# Fitting a minibinder to a Streptomyces RelE/ParE family toxin

The binder covers a patch of β-strands, their neighbouring loops and the start of a helix on a type II toxin-antitoxin system RelE/ParE family toxin from Streptomyces. Nothing here comes from an assay: all structures and binding effects are computed.

Target sequence: MSSAQSTALEPILSVQAREEYHSLNDAQASVIDRALGMLARDPEARGTVDEGQGARRAFVSQELQIRYGTHEQYLVIAEIIVTGGGFLLGGGA

Starting binder, 89 residues: SREEKRRQLAQLRRILPEAQALYPRLQEELRAVIAAGPAEAREPGADPGSPRAIRRRERHAELTTRVKGTPNFIQFLKGEIRKLERQLA

Computed backbone of the complex, before any changes:
């Protein structure tokens, strides 16, 4: 039925995004792994917005976002963003 | 590392001309689809609800999206390439 849609986009993580990924804890990394799979199949899925100039942003969770661009077969991941600062208040969270 | 950045720069430099070459081809295809609509409408027995007419309109919408998106992606890639070039300078 959707043979053209059976081909997931080819993800390309920027060096910056790979470094950011490796700084994530295991729970965050798991969430990002699922999000990358989802974006590769549907880069305009719910929870994503067009930021203009070819960039899109996925609001993956309350604390995690992905900035990326897509075209044809490519999914280029520019940034993985942790909002809220994680463990900022020494005793905070 | 610098080696990872060089590999990625080479990768993006391969992808960019693919997008640049695709753009004029998509524009030509879009122009052809736009032109086909009036010609189909003039045919005896033309039916805007036919599978052929539906497929042409779907193709028109698809090409419009791809044509609009290609220069945006080219701009996005150039930005990423420039970041890498600055980092490797």
């Amino acid at each position: 039925m959707s043979s053209a849609q059976s081909t997931a986009l080819e993800p390309i993580l920027s060096v910056q995004a790979r470094e950011e990924y490796h700084s994530l804890n295991d729970a965050q990394a798991s969430v990002i792994d699922r999000a990358l799979g989802m974006l590769a199949r549907d880069p305009e899925a719910r929870g994503t917005v067009d930021e203009g100039q070819g960039a899109r942003r996925a609001f993956v969770s309350q604390e995690l976002q992905i900035r990326y661009g897509t075209h044809e077969q490519y999914l280029v991941i520019a940034e993985i963003i942790v909002t809220g600062g994680g463990f900022l208040l020494g005793g905070g969270a | 590392s610098r080696e990872e950045k060089r590999r990625q720069l080479a990768q993006l430099r391969r992808i960019l001309p693919e997008a640049q070459a695709l753009y004029p081809r998509l524009q030509e295809e879009l122009r052809a689809v736009i032109a086909a609509g009036p010609a189909e409408a003039r045919e005896p027995g033309a039916d805007p609800g036919s599978p052929r007419a539906i497929r042409r309109r779907e193709r028109h919408a698809e090409l419009t999206t791809r044509v609009k998106g290609t220069p945006n992606f080219i701009q996005f890639l150039k930005g990423e390439i420039r970041k890498l070039e600055r980092q490797l300078a």

Two binder helices face the target. Every mutation is in the binder, and each candidate is compared with the baseline, the best design so far.

## Candidate 1

Would you expect A19→E + F73→L to loosen the binder's hold?

Prediction: Yes, greatly.

In the baseline, A19 on helix 1 grazes target H71, while F73 on helix 2 rests against target G69, T70, H71 and V76. The candidate has no reliable bound structure. Leucine may cover that patch poorly, though the new glutamate could also contribute.

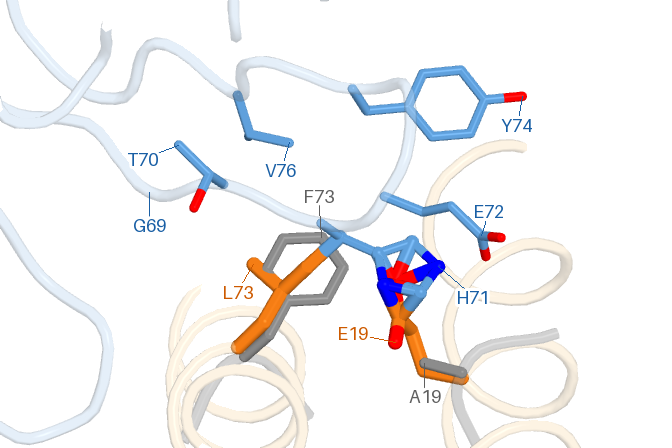
F73→L + A19→E near target G69, H71 and V76, with old side chains gray, new ones orange and target residues blue. Dashes in these pictures mark polar contacts in a single prediction; the discussion ignores those that don't recur across predictions.

## Candidate 2

What does Q8→D + E62→D do to binding?

Prediction: Improvement, and a large one.

On helix 1, Q8 touches target S14 and V15 and hydrogen-bonds to the L13 and V15 backbone. Aspartate keeps the S14 contact and V15 bond and adds a salt bridge to target R18. Binder F73 also reaches target Y74. Position 62 makes no lasting contact either way, so the new charge pair is the likelier cause. Both mutations join the baseline.

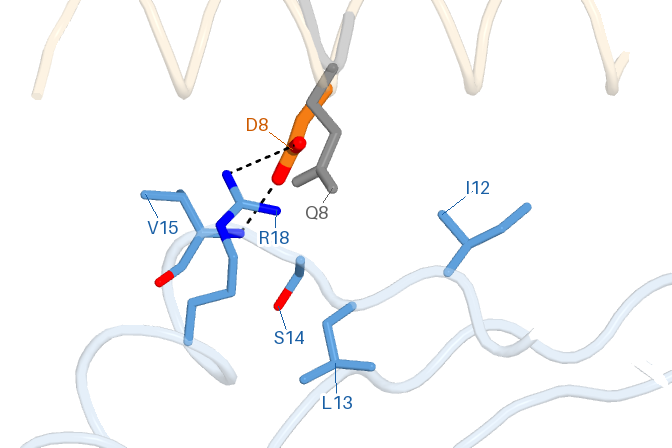
Q8→D beside target S14, V15 and R18.

## Candidate 3

Does R66→N + K83→H improve binding, or is it a liability?

Prediction: It is a serious liability.

On helix 2, R66 forms a salt bridge with target E72, and K83 hydrogen-bonds to target Q16. Both replacements are shorter and largely uncharged, so they may fail to hold those partners. No dependable complex emerges to check this.

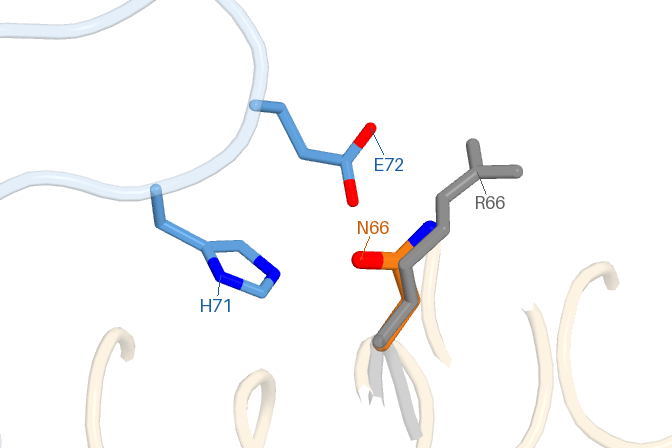
R66→N, overlaid on the baseline pose, near target H71 and E72.

## Candidate 4

Is E4→A + I15→L + F73→W + F76→L a gain-of-affinity change?

Prediction: No, affinity falls sharply.

E4 lies near the like-charged target E19, and I15 leans on target Y74. F76 covers target G54, A55, Y68, G69, V76 and A78, next to F73's patch. The candidate's placement is uncertain. Reshaping both aromatic side chains plausibly outweighs any relief of repulsion.

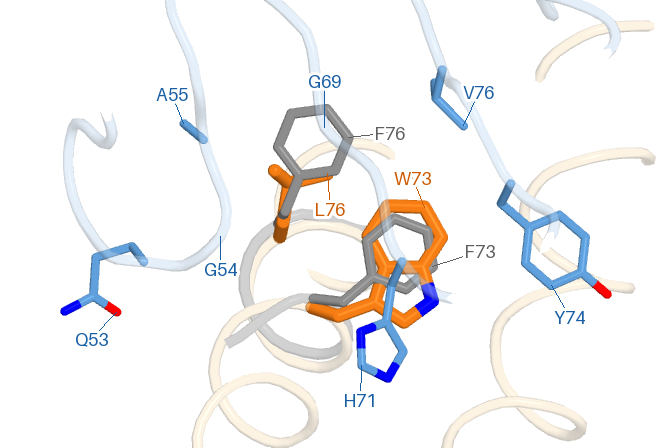
F73→W + F76→L, overlaid on the baseline pose, near target G54, G69 and V76.

## Candidate 5

Is K5→V + R7→N + F73→E + F76→V likely to make the binder stickier?

Prediction: No, far less sticky.

K5 touches target V15, while R7 has no regular partner. Glutamate puts a charge where F73 supplies a nonpolar face, and valine is much smaller than F76. Either could explain why the model finds no convincing complex.

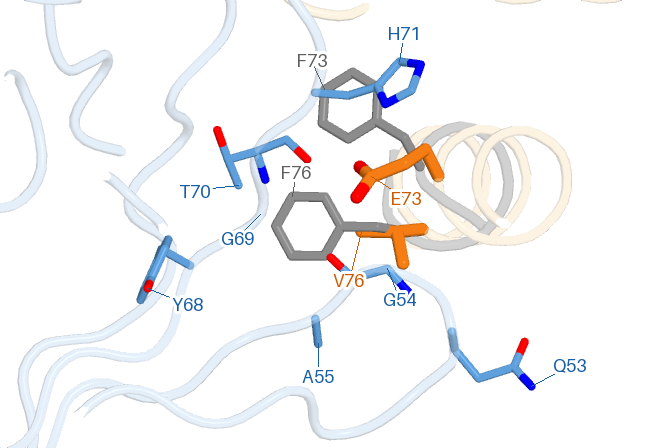
F76→V + F73→E, overlaid on the baseline pose, near target A55, G69 and H71.

## Candidate 6

Would you expect F73→Q + E80→Q to weaken the binder's grip?

Prediction: Yes, substantially.

In this baseline E80 only brushes target A78, whereas F73 is broadly engaged. The candidate cannot be placed reliably, and trading the ring for a flexible polar amide is the stronger suspect.

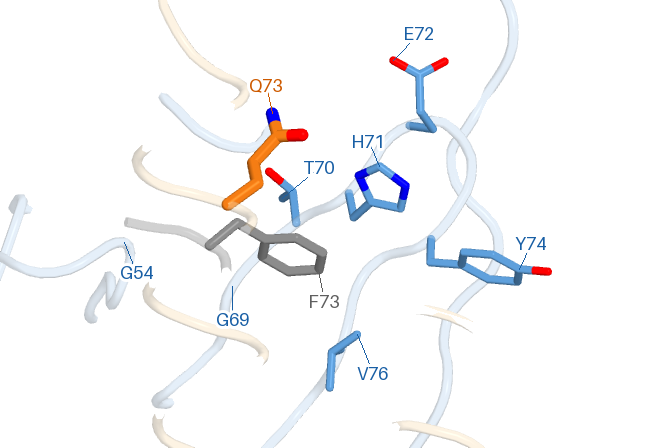
F73→Q beside target G69, H71, Y74 and V76.

## Candidate 7

What verdict describes the binding effect of Q11→R + R66→E + T70→N?

Prediction: Decline, and a steep one.

R11 keeps glutamine's contact with target I12 but brings positive charge near target R18. E66 turns the salt bridge with target E72 into a pairing of like charges. Binder N70 preserves threonine's hydrogen bond and packing with target H71, while binder K5 leaves target V15. The new repulsions probably explain the decline.

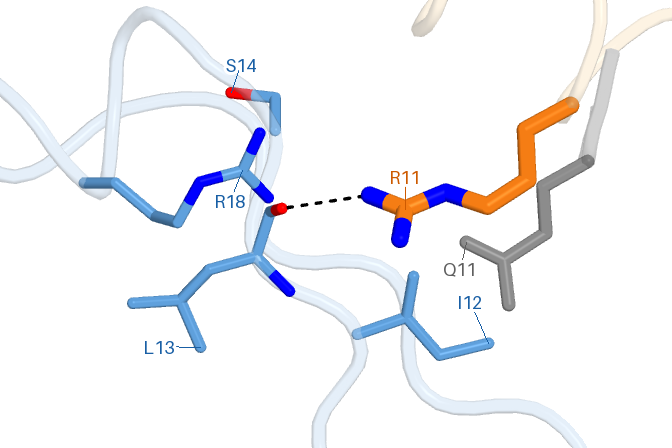
Q11→R near target I12 and R18.

## Candidate 8

Does E18→Q + T70→I + F76→L + E80→K help or harm binding?

Prediction: It harms binding badly.

Binder E18 hydrogen-bonds to target Y74, and binder T70 to target H71. Isoleucine has no hydroxyl for the latter bond, leucine shrinks F76, and K80 reverses a charge at the edge of target A78. Without a trustworthy structure, these effects cannot be separated.

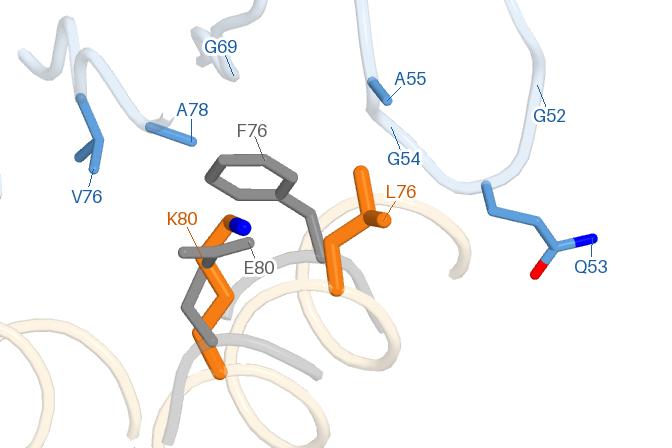
F76→L + E80→K, overlaid on the baseline pose, near target G54, V76 and A78.

## Candidate 9

Does E18→Q + F73→L + K83→N raise affinity?

Prediction: No, it lowers affinity considerably.

The mutations alter the hydrogen-bonding partners of target Y74 and Q16 and remove the F73 ring. No binding arrangement is well supported. Sharing F73→L with candidate 1 makes that mutation a suspect, without isolating it.

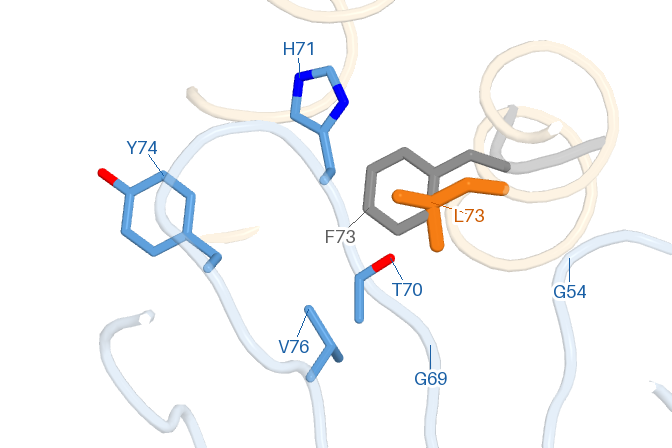
F73→L among target G69, H71, Y74 and V76.

## Candidate 10

Should P38→E + T65→K + N72→K make the binder stickier?

Prediction: Yes, stickier.

On helix 2, T65 has no stable partner and N72 merely skims target Q53 and G54. The long, positive lysines reach acidic residues: K65 pairs with target E44, and K72 with target D50. Position 38 stays out of contact, so these salt bridges probably supply the gain. All three mutations enter the baseline.

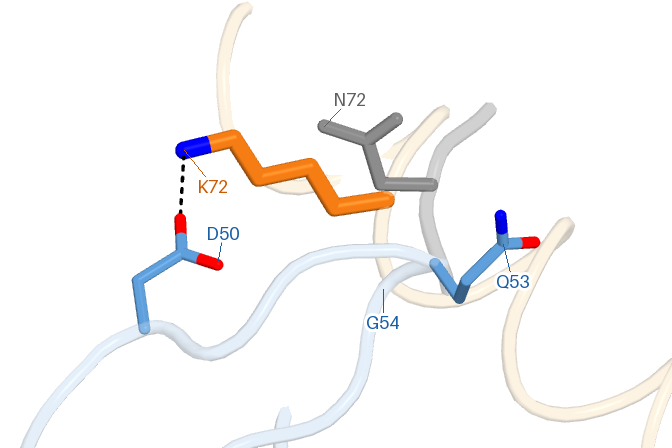
N72→K near target D50, Q53 and G54.

## Candidate 11

Would you expect P17→A + R55→E to loosen the hold?

Prediction: No, the hold is about the same.

Neither P17 on helix 1 nor R55 on helix 2 engages the target, and nor do their replacements, which fits the result. Target V15 gains packing from binder D8 and loses it from binder E4. The baseline stands.

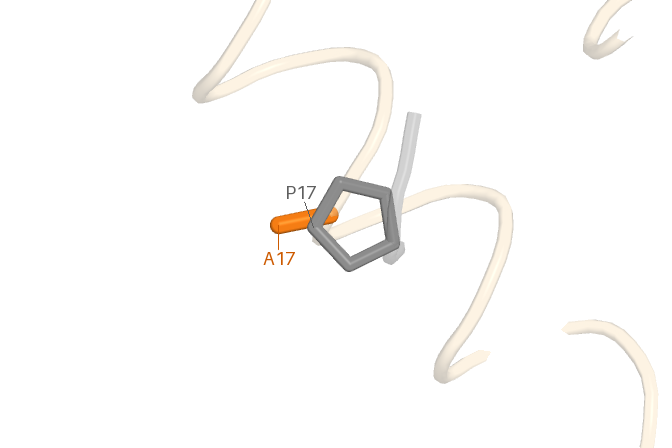
P17→A, with no target residue close enough to draw.

## Candidate 12

How does binding respond to E18→Y + K65→S + F73→L?

Prediction: Decline, by a wide margin.

The binder shifts. Y18 lies against target H71 in place of bonding to Y74, S65 loses the bridge to target E44, and L73 only grazes target V76. Binder E4 and D8 also lose their packing and backbone bond, respectively, at target V15. The disruption thus reaches well beyond the mutated sites.

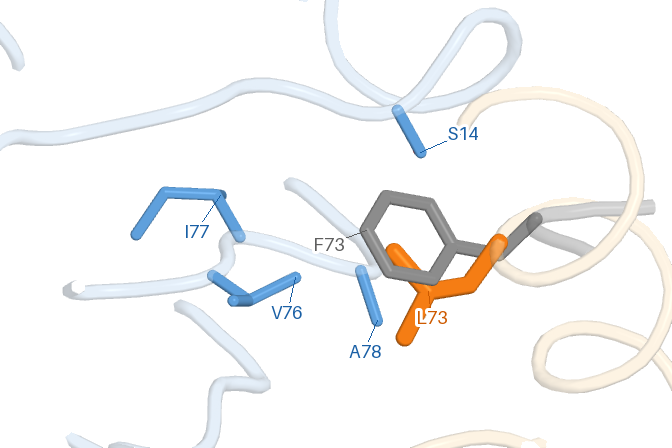
F73→L near target V76 and A78, with the old binder overlaid on the new pose.

## Candidate 13

Is D8→N + F73→M + F76→Y + E80→M an asset or a liability for binding?

Prediction: A major liability.

The mutations remove the charges that pair D8 with target R18 and, in this baseline, E80 with target R67. Methionine lacks F73's flat ring, and tyrosine adds a hydroxyl at F76's largely nonpolar patch. No credible complex shows which matters most.

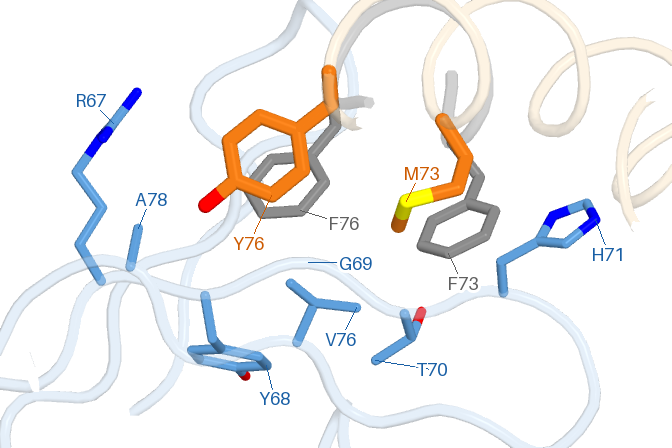
F76→Y + F73→M near target Y68, G69, H71 and V76.

## Candidate 14

Does K5→R + I15→L + G69→K + F73→L bring a gain in affinity?

Prediction: No, a large loss.

Binder K5 lightly touches target V15, I15 meets target Y74, and binder G69 just reaches target H71. The candidate's position is unresolved. Lysine could crowd the glycine's site, but F73→L is again present and may be enough.

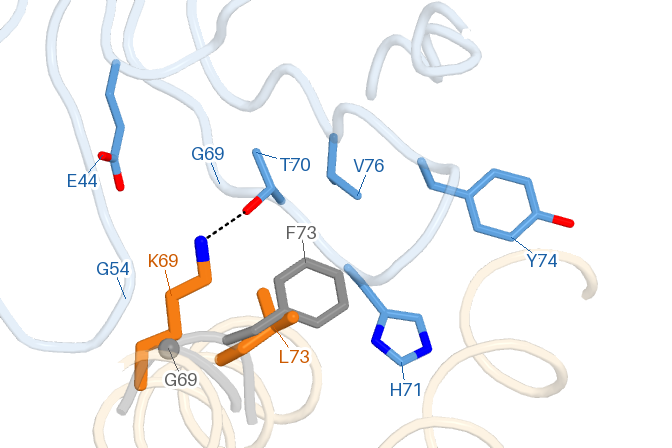
F73→L + G69→K near target E44, H71 and V76.

## Candidate 15

Is D8→N + R59→Y + K72→R + F76→Q likely to add stickiness?

Prediction: No, binding is roughly unchanged.

The binder settles differently. N8 hydrogen-bonds and packs against target R18 without a salt bridge. R72 gives up target D50 and skims Q53, Q76 loses phenylalanine's packing, and position 59 remains unengaged.

Binder E4 moves from target V15 and E19 to bond with H22, while binder Q11 trades target I12 for a hydrogen bond to E10. These contacts may compensate, suggesting that F76 is dispensable in this other pose. The baseline stays.

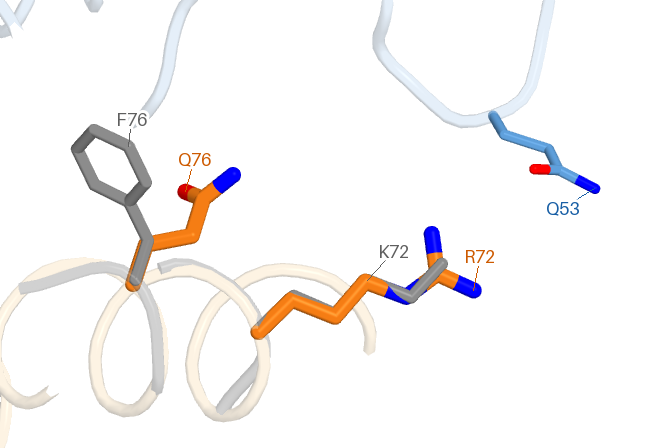
F76→Q + K72→R near target Q53, with the old binder overlaid on the new pose.

## Candidate 16

Would you expect L22→S + R59→F + F73→A to relax the binder's grip?

Prediction: Yes, markedly.

L22 rests on target E72, whereas serine only brushes H71 and E72. A73 retains just target H71 from phenylalanine's patch, and position 59 stays free. Binder E18 loses its bond to target Y74, K65 its bridge to target E44, and binder T70 its packing on target H71. Smaller side chains seem to undermine neighbouring contacts too.

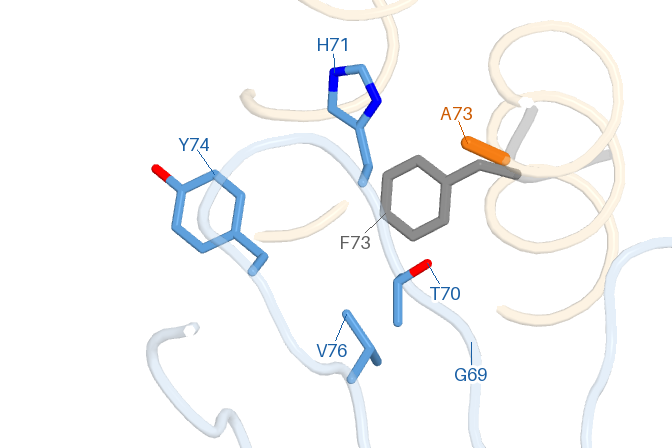
F73→A beside target G69, H71, Y74 and V76.

## Candidate 17

What is the binding consequence of E18→I + A19→T + R55→E + R59→Q?

Prediction: Improvement.

I18 exchanges the hydrogen bond to target Y74 for a light touch, and T19 newly brushes target H71 and Y74. Positions 55 and 59 remain out of contact. These contacts do not readily explain the gain, though they suggest E18's bond is expendable. All four mutations are kept.

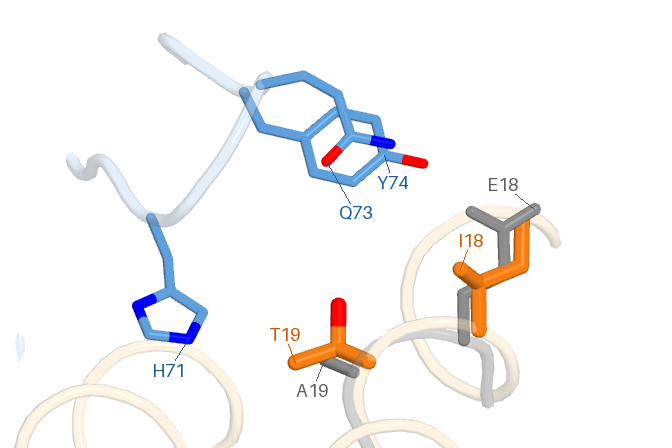
E18→I + A19→T near target H71 and Y74.

## What this target wants

The best design is candidate 17, which also carries the mutations of candidates 2 and 10. It is predicted to bind far better than the start, with a confidently modelled interface.

Final sequence: SREEKRRDLAQLRRILPITQALYPRLQEELRAVIAAGEAEAREPGADPGSPRAIERREQHADLTKRVKGTPKFIQFLKGEIRKLERQLA

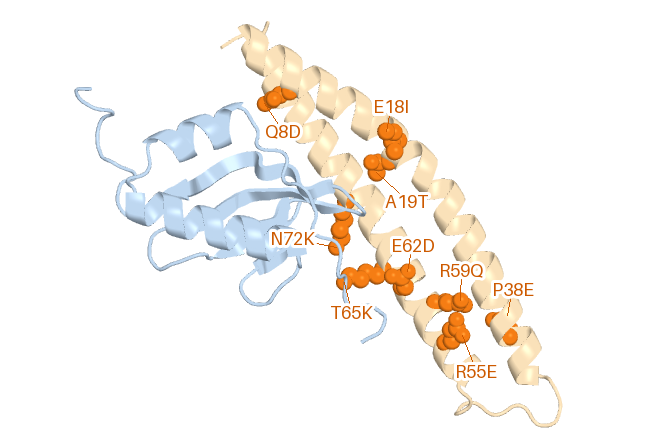
The final complex, with the target pale blue, the binder pale orange and side chains that differ from the start as orange spheres.

The predictions favor phenylalanine at binder position 73, covering target G69, T70, H71, Y74 and V76. Every candidate replacing it fares far worse, although none changes it alone. F76 covers the adjoining patch in this pose, and its loss is tolerated only alongside other mutations and a shift.

Around that core, the predictions favor complementary charges: binder D8 for target R18, K65 for target E44, R66 for target E72, K72 for target D50 and E80 for target R67. Binder T70, Q75 and K83 supply hydrogen bonds to target H71, Q53 and Q16. On helix 1, K5, Q11, I15 and L22 provide packing against target V15, I12, Y74 and E72.

The predictions argue against replacing F73, stripping the positive charge from position 66, or bringing like charges toward target R18 and E72.